The target is an anti-sigma factor antagonist from Chloroflexota.

Target sequence: MELQTKQLNPQAVLIRINGRFDAAVVEQVKRVWIEDETIHFVVADLSETTFIDSIGLATLVSGLKSTRQRGGELILLKPTEPVKVILELTRMNMVFKMAATLDEVEALTKAS

Starting nanobody, numbered sequentially along its chain: QVQLQESGGGLVQPGGSLRLSCAASGSISSDATVGWYRQAPGKQREPVAISMPGLEDRYAEPVKGRFTISRDNAQNKVYLQMNSLKPEDTAVYYCWLQAANSKHTSWGQGTQVTVSS

The predicted pose of the binder on its target:
């Protein structure tokens, strides 16, 4: 299963993308915030993500925009080295909040 | 875990070229992501280039058009061709590799590149 979701609290969902974050999973990822306007925080758990392309990056940016419009945030959790490098070379590392642990995520998703 | 060893560094004049090589102790799968970092004296390590199979290679802005990453999977090697070298390129260069479906990143020990005017 390439995508898993977990409700962290009433306004926050964690999405884990296993393997490739590309066109194959983008619609499933987008549904998390498009189909439920009560979601203000999205945690993209990239700890099992070994590949990301421009479509995957654009999806994360779209989610960031949606969550911020709702007063929340989109947070990247534990990106793998390839994903970290892609984020840095595209300067997206300056755009997203990053977390290394679930405790950091819990603190960030309680912000209102 | 694959072990990596860089070579090909050295002293070069501005405007010169070097080709860095990174030898892997085992097979580099065709799906592996490879890259290069560098660390200048007193500075943080920074990415230089990345190659993800199926995607266009990406480069840090200061090296675009001058550096080219490549690989030879049959010989288990990764390369960095560095052209039009500048003093700002002086650093220890590290190759790294992450195999498909692995969370583990293998790192080389580094090779010194010095560009002196």
């Amino acid at each position: 299963m390439e995508l898993q979701t977990k409700q962290l609290n009433p306004q926050a969902v964690l999405i884990r993308i296993n393997g490739r974050f590309d066109a194959a999973v983008v619609e499933q990822v987008k549904r998390v915030w498009i189909e439920d306007e009560t979601i203000h925080f999205v945690v993209a758990d990239l700890s099992e993500t070994t590949f990301i392309d421009s479509i995957g990056l654009a999806t994360l940016v779209s989610g960031l925009k949606s969550t911020r419009q709702r007063g929340g945030e989109l947070i990247l959790l534990k990106p793998t080295e390839p994903v970290k490098v892609i984020l840095e070379l595209t300067r997206m590392n300056m755009v997203f909040k990053m977390a290394a642990t679930l405790d950091e995520v819990e603190a960030l998703t309680k912000a209102s | 875990q694959v072990q990596l060893q860089e070579s090909g560094g050295g002293l070069v004049q501005p405007g010169g070229s070097l080709r860095l090589s990174c030898a892997a102790s085992g097979s580099i799968s065709s799906d592996a992501t490879v890259g290069w970092y560098r660390q200048a004296p007193g500075k943080q390590r920074e990415p230089v280039a990345i190659s993800m199979p199926g995607l266009e290679d990406r480069y840090a802005e200061p090296v675009k058009g001058r550096f080219t990453i490549s690989r030879d999977n049959a010989q288990n090697k990764v390369y960095l061709q560095m052209n039009s070298l500048k003093p700002e390129d002086t650093a220890v260069y590290y190759c790294w590799l992450q195999a498909a479906n692995s969370k583990h990143t293998s790192w080389g020990q580094g090779t010194q590149v010095t560009v002196s005017s």

All structures here are computed, so every effect on binding is a prediction, not a measurement.

## Step 1: L55Y

L55Y is expected to make little difference. Leu55, in the binder's CDR2, lies against the target's Phe51 and Asp53. Tyrosine keeps these contacts and adds a hydrogen bond to Asp53, but binder Met52 loses touch with target Pro82, which may offset the gain. Leucine stays.

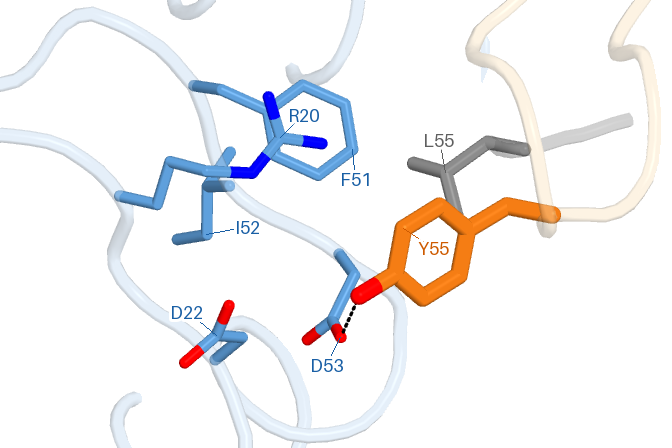
L55Y near target Phe51 and Asp53, with the old side chain gray, the new one orange and target residues blue. Throughout, dashed lines are the polar contacts of just the one model drawn; the text goes by what most predictions agree on, which may be fewer bonds.

## Step 2: D57P

D57P outperforms the starting nanobody in silico. Neither aspartate nor proline at this CDR2 position makes lasting contact with the target, so the contacts offer no explanation. Proline may steady the loop by restricting its backbone, or losing a negative charge may suit an acidic target surface. This variant becomes the working design.

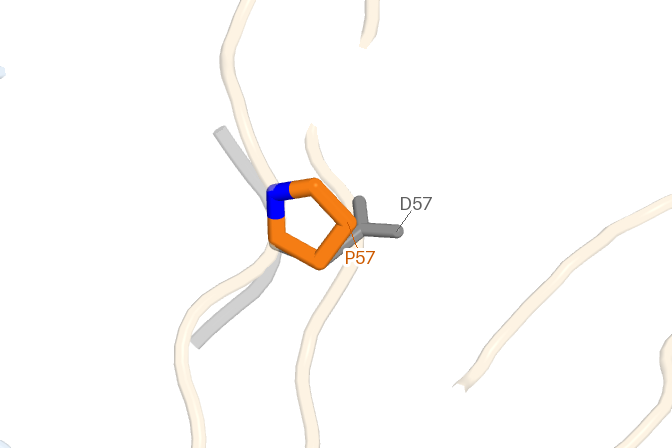
D57P, with no target residue close enough to be drawn.

## Step 3: R58L + T105R

Together, R58L + T105R are expected to hurt badly. In the working design, CDR2 Arg58 only grazes target Ile86, Leu89 and Thr90, while CDR3 Thr105 rests against target Glu81. Arginine might seem a natural partner for that glutamate, but the variant cannot be placed reliably on the target. Neither substitution can be blamed individually, and both are dropped.

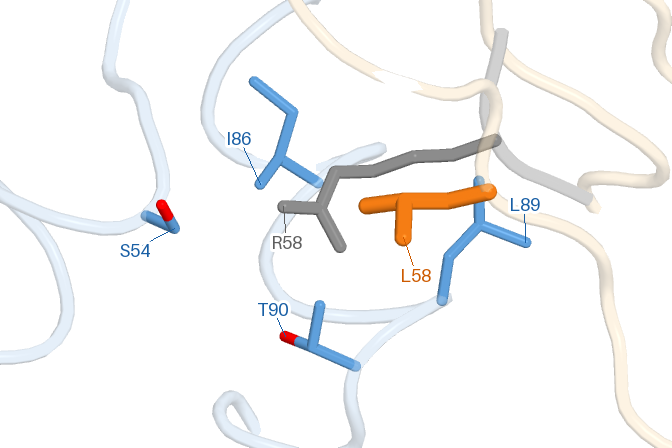
R58L beside target Ile86, Leu89 and Thr90.

## Step 4: R58F

R58F underperforms the working design in silico. Where the binder's arginine brushed the target, phenylalanine settles against Ile86, and binder Tyr37 gains a hydrogen bond to target Glu88. These changes look favorable and do not account for the decline. Arg58 remains for now.

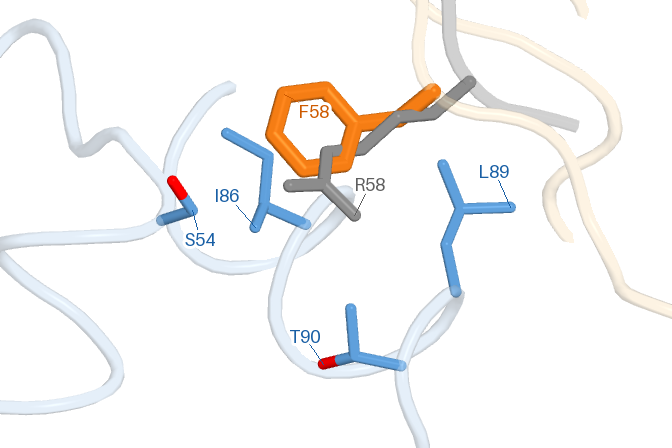
R58F with target Ser54, Ile86, Leu89 and Thr90.

## Step 5: S102Y

S102Y is expected to hurt severely. Ser102, in the binder's CDR3, makes only glancing contact with target Thr50, and with tyrosine there the complex has no dependable arrangement. The large ring may crowd the interface or disturb the loop, though neither can be confirmed. Serine is kept.

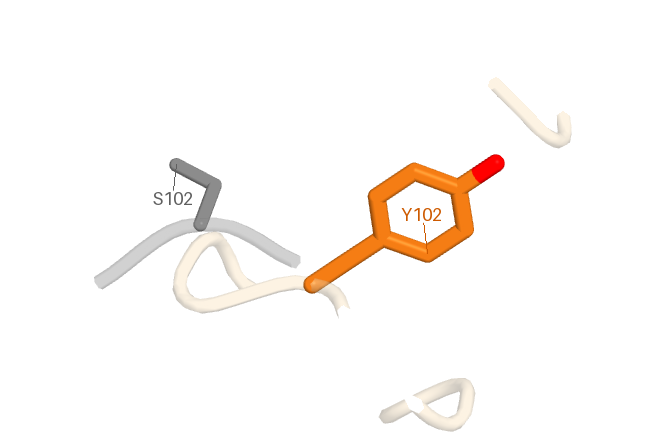
S102Y, with no target residue near enough to show.

## Step 6: M52Q + R58F

The combination M52Q + R58F is expected to help. In CDR2, Met52 touched target Phe51, Pro82 and Ile86. Gln52 gives up Pro82, keeps the others, and hydrogen-bonds to the backbone of target Ile52. Phe58 now lies against target Leu89 and Thr90, which arginine hardly reached.

Glutamine has roughly methionine's reach but ends in an amide, which suits a spot where hydrophobic side chains border an available backbone group. Since R58F alone underperformed, Gln52 appears to make the difference, although it may need Phe58 to do so. Both enter the working design.

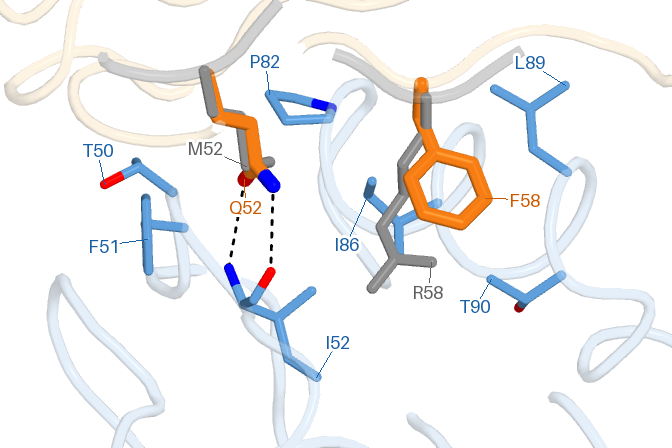
M52Q + R58F among target Phe51, Ile52, Ile86, Leu89 and Thr90.

## Step 7: P53Y

In silico, P53Y underperforms by a wide margin. The binder's Pro53 lightly touches target Phe51, whereas tyrosine finds no stable partner, and binder Trp96 loses its contact with target Glu81. Proline probably matters for the shape of CDR2, immediately after the hydrogen-bonding Gln52. It is retained.

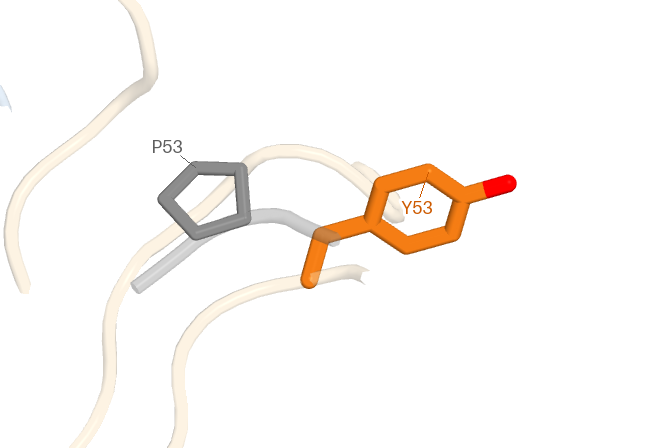
P53Y, with no target residue within drawing range.

## Step 8: T33V

T33V performs about as well as the working design in silico. Threonine and valine are similar in size and branching, and either one at this CDR1 position rests against target Pro82. The hydroxyl therefore seems dispensable, but replacing it offers no advantage, and Thr33 stays.

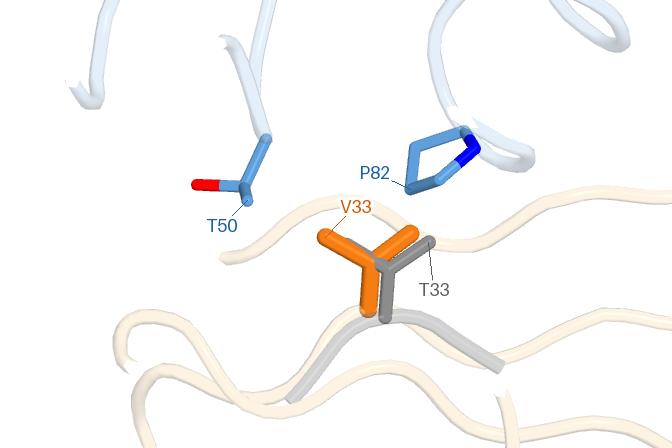
T33V next to target Thr50 and Pro82.

## Step 9: I50G + F58T

I50G + F58T is expected to hurt greatly. CDR2 Ile50 covers a hydrophobic helical surface formed by target Pro82, Val85, Ile86 and Leu89, while glycine just skims Leu89. Thr58 keeps phenylalanine's contact with Leu89 but loses target Thr90.

The binder also shifts. Its Tyr37 trades a hydrogen bond to target Glu81 for one to Glu88, and its Trp96 and Trp107 come away from Glu81. Removing so much nonpolar bulk probably unseats the interface, though the share of each substitution is unknown. Neither is kept.

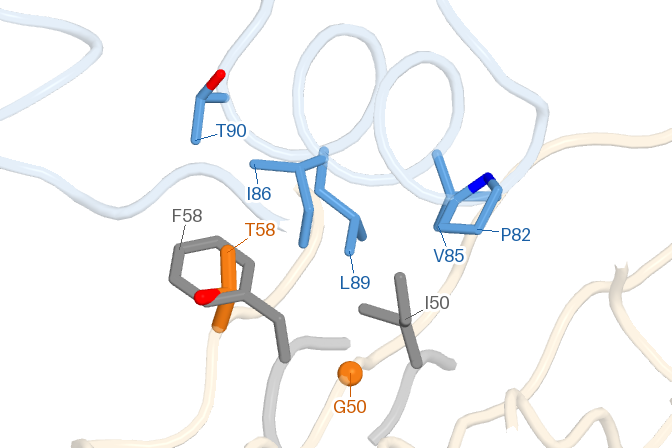
I50G + F58T facing target Pro82, Val85, Ile86, Leu89 and Thr90.

## Step 10: L55M

With L55M, the binder underperforms in silico. Leu55 leans on the ring of target Phe51, but methionine contacts Asp53 instead. Exchanging an aromatic neighbor for a charged one is plausibly a poor trade for a nonpolar side chain, especially as tyrosine kept the Phe51 contact and was tolerated. Leucine remains.

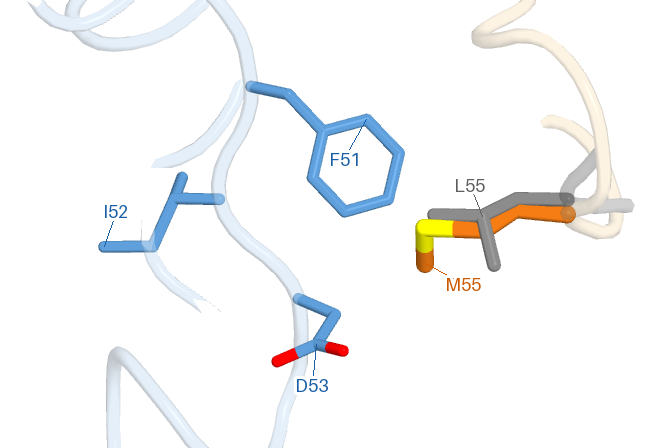
L55M alongside target Phe51, Ile52 and Asp53.

## Step 11: K103T

K103T is expected to leave binding about the same. CDR3 Lys103 forms a salt bridge with target Glu48. Threonine cannot pair charges, but it still touches Glu48 and also meets target Thr80. Either that contact compensates or the salt bridge contributes little, as is common where water competes for the charges. The working design keeps lysine.

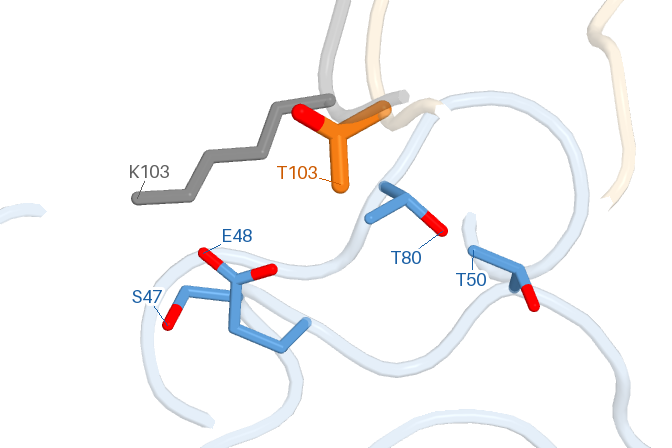
K103T near target Ser47, Glu48 and Thr80.

## Step 12: Y59F + W96M

The variant Y59F + W96M underperforms sharply in silico. CDR2 Tyr59 has only marginal contact with target Leu89, while CDR3 Trp96 spreads across target Glu81, Pro82 and Val85. After both substitutions, no trustworthy binding arrangement emerges. Losing the broad indole ring is the more drastic chemical change, but this pair cannot establish the cause. Both are discarded.

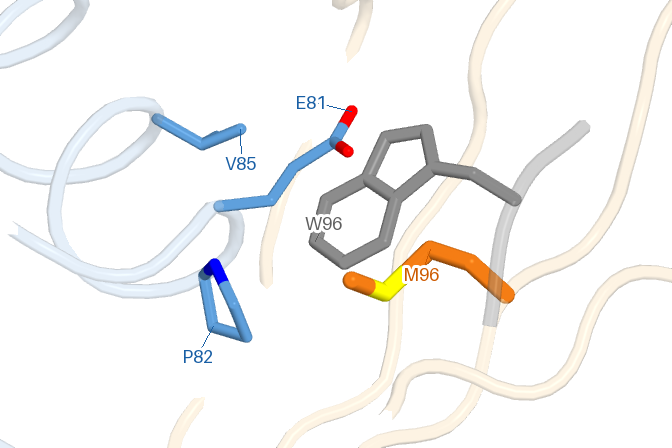
W96M opposite target Glu81, Pro82 and Val85.

## Step 13: W96A

W96A is expected to hurt heavily. Alanine's methyl group cannot cover the helical stretch of target Glu81, Pro82 and Val85 as tryptophan does, and the binder's position again becomes uncertain. This single substitution points to Trp96 as an anchor, whether through its contacts or by supporting CDR3. It also makes W96M the likelier cause in the previous step. Tryptophan stays.

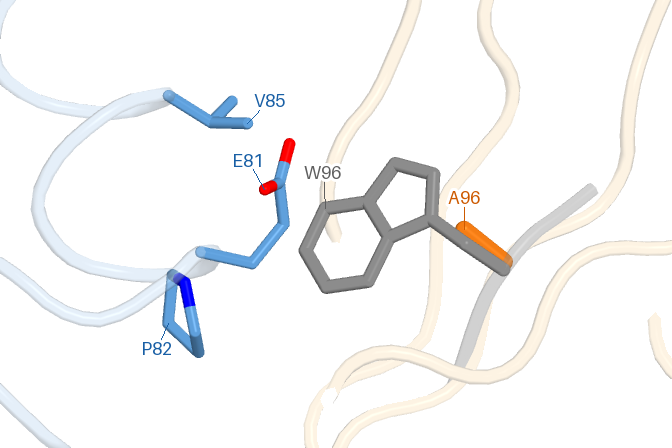
W96A laid onto the earlier design's pose, beside target Glu81, Pro82 and Val85.

## Step 14: Q98W

Q98W outperforms the working design in silico. CDR3 Gln98 touched only target Pro82, whereas tryptophan also reaches Thr50 and Glu81, spanning a target loop and the neighboring helix. Flat aromatic rings stack well on proline, and the wider coverage probably explains the gain.

Other contacts adjust. Binder Pro53 closes on target Phe51, and binder Phe58 moves from target Leu89 to Asp53 and Ser54. The binder loses the Tyr37 hydrogen bond to target Glu81 and the close packing of Lys103 against target Glu48, suggesting that neither is essential. Trp98 joins the working design.

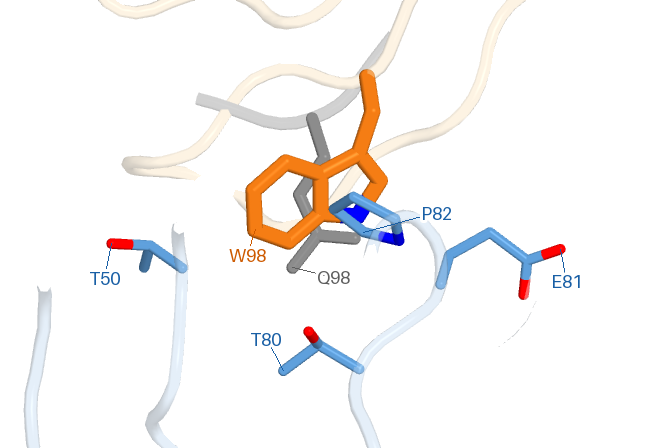
Q98W with target Thr50, Thr80, Glu81 and Pro82.

## Step 15: A100P

Little change is expected from A100P. Alanine and proline at this CDR3 position both sit against target Thr50, although with proline binder Phe58 loses contact with target Ser54. Either compact side chain seems adequate, and stiffening the loop here brings no evident benefit. Ala100 is retained.

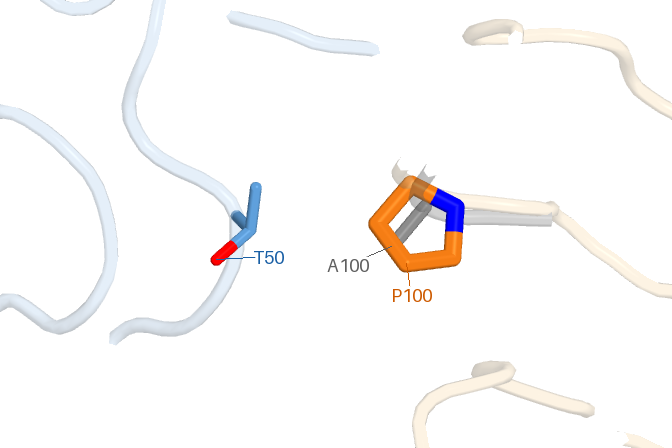
A100P beside target Thr50.

## Step 16: W98S

W98S underperforms dramatically in silico. Serine still touches target Pro82 but falls short of Thr50 and Glu81. Elsewhere, binder Ile50 loses target Pro82, and binder Phe58 leaves target Asp53 for Leu89. Binder Ala100 exchanges its packing against target Thr50 for a hydrogen bond from its own backbone, which evidently does not make up the deficit. The tryptophan's breadth seems to hold the surrounding contacts in place, and it is kept.

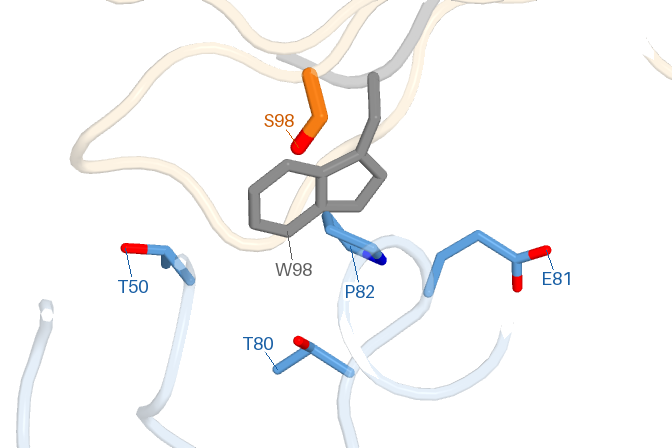
W98S near target Thr50, Glu81 and Pro82.

## Step 17: T33V + W98S

T33V + W98S is expected to hurt a great deal. Binder Val33 meets target Pro82 more firmly than threonine does in the working design, and binder Tyr37 regains its hydrogen bond to target Glu81. However, Ser98 again touches only Pro82, binder Pro53 leaves target Phe51, and binder Phe58 leaves target Asp53 and Ser54. W98S was very damaging alone and T33V was neutral earlier, so the missing tryptophan is the likely cause. The working design is unchanged.

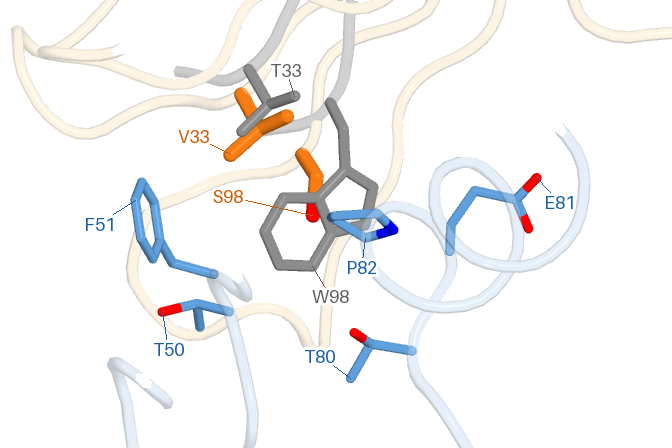
T33V + W98S with target Thr50, Phe51, Glu81 and Pro82.

## Step 18: T33F + I50F

In silico, T33F + I50F falls far below the working design. Binder Phe33 presses on target Thr50 and Pro82, where threonine only brushed Phe51 and Pro82. Binder Phe50 covers the same target residues as isoleucine: Pro82, Val85, Ile86 and Leu89.

Although binder Tyr37 gains a hydrogen bond to target Glu88, binder Trp98 and Ala100 both lose target Thr50, and binder Phe58 loses target Ser54. The added bulk may displace neighbors that already fit well, though neither ring was tested alone. Both substitutions are dropped.

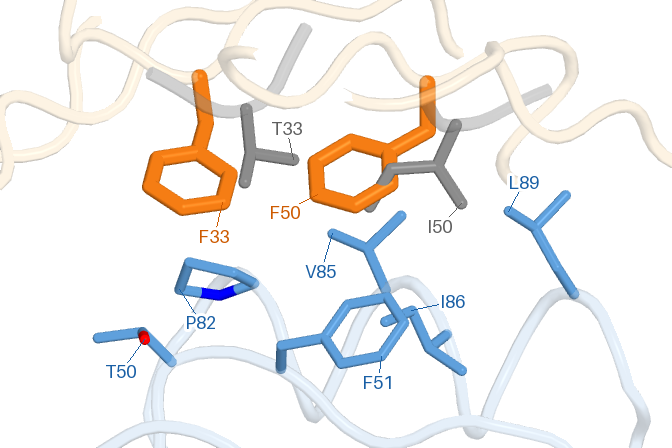
T33F + I50F against target Thr50, Pro82, Val85, Ile86 and Leu89.

## Step 19: L55Y

L55Y is expected to be roughly neutral in this background too. Binder Leu55 now lies against target Arg20 and Asp53. Tyrosine keeps these contacts, adds target Phe51, and hydrogen-bonds to target Arg20 and Asp22, while binder Phe58 loses target Ser54. The new bonds may simply replace bonds to water, yielding little net benefit. Leucine stays.

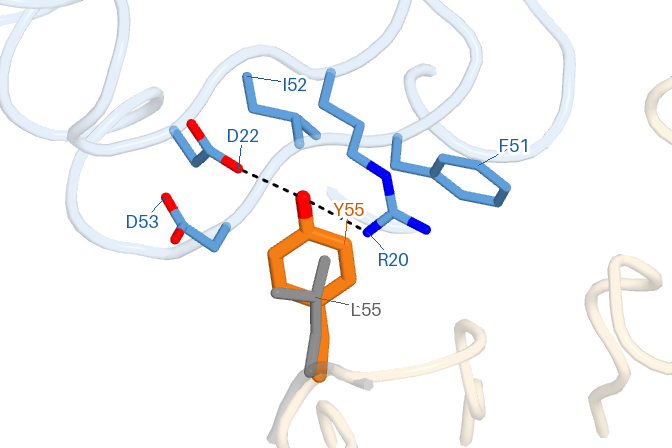
L55Y among target Arg20, Asp22, Phe51 and Asp53.

## The final design

The best design is the one reached in step 14, carrying M52Q + D57P + R58F + Q98W. It far outperforms the starting nanobody in silico, and its interface is predicted with confidence.

Final sequence: QVQLQESGGGLVQPGGSLRLSCAASGSISSDATVGWYRQAPGKQREPVAISQPGLEPFYAEPVKGRFTISRDNAQNKVYLQMNSLKPEDTAVYYCWLWAANSKHTSWGQGTQVTVSS

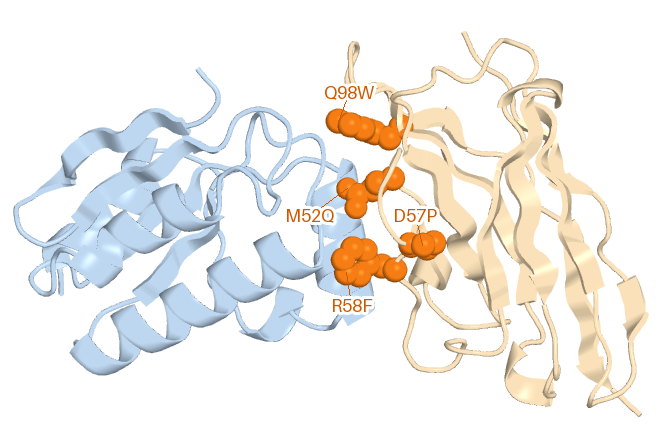
The whole final complex, with the target pale blue, the binder pale orange and side chains that differ from the start shown as orange spheres.

## What this target wants

The predictions favor nonpolar coverage of the target helix that carries Pro82, Val85, Ile86 and Leu89. Binder Ile50 lies across this surface, flanked by framework Tyr37 and Pro47. Large aromatic side chains are favored in CDR3, with Trp96 over target Pro82 and Val85, and Trp98 linking Glu81 and Pro82 to target Thr50.

In CDR2, the favored arrangement has Gln52 touching target Phe51 and Ile86 while hydrogen-bonding to the backbone of target Ile52. Binder Phe58 extends from target Asp53, Ser54 and Leu57 to Ile86 and Thr90, but it is expected to help only in company with Gln52. Proline is favored at binder positions 53 and 57, possibly for loop shape.

The margins are more forgiving. The binder tolerates valine at 33, tyrosine at 55, proline at 100 and threonine at 103, and neither the extra hydrogen bonds from Tyr55 nor the Lys103 salt bridge brings a clear predicted advantage.

The predictions argue against shrinking either CDR3 tryptophan, placing tyrosine at binder position 53 or 102, or using methionine at 55. They also disfavor stripping bulk from 50 and 58 together, or enlarging 33 and 50 together. Above all, they favor added surface where it bridges neighboring parts of the target while preserving the hydrophobic center.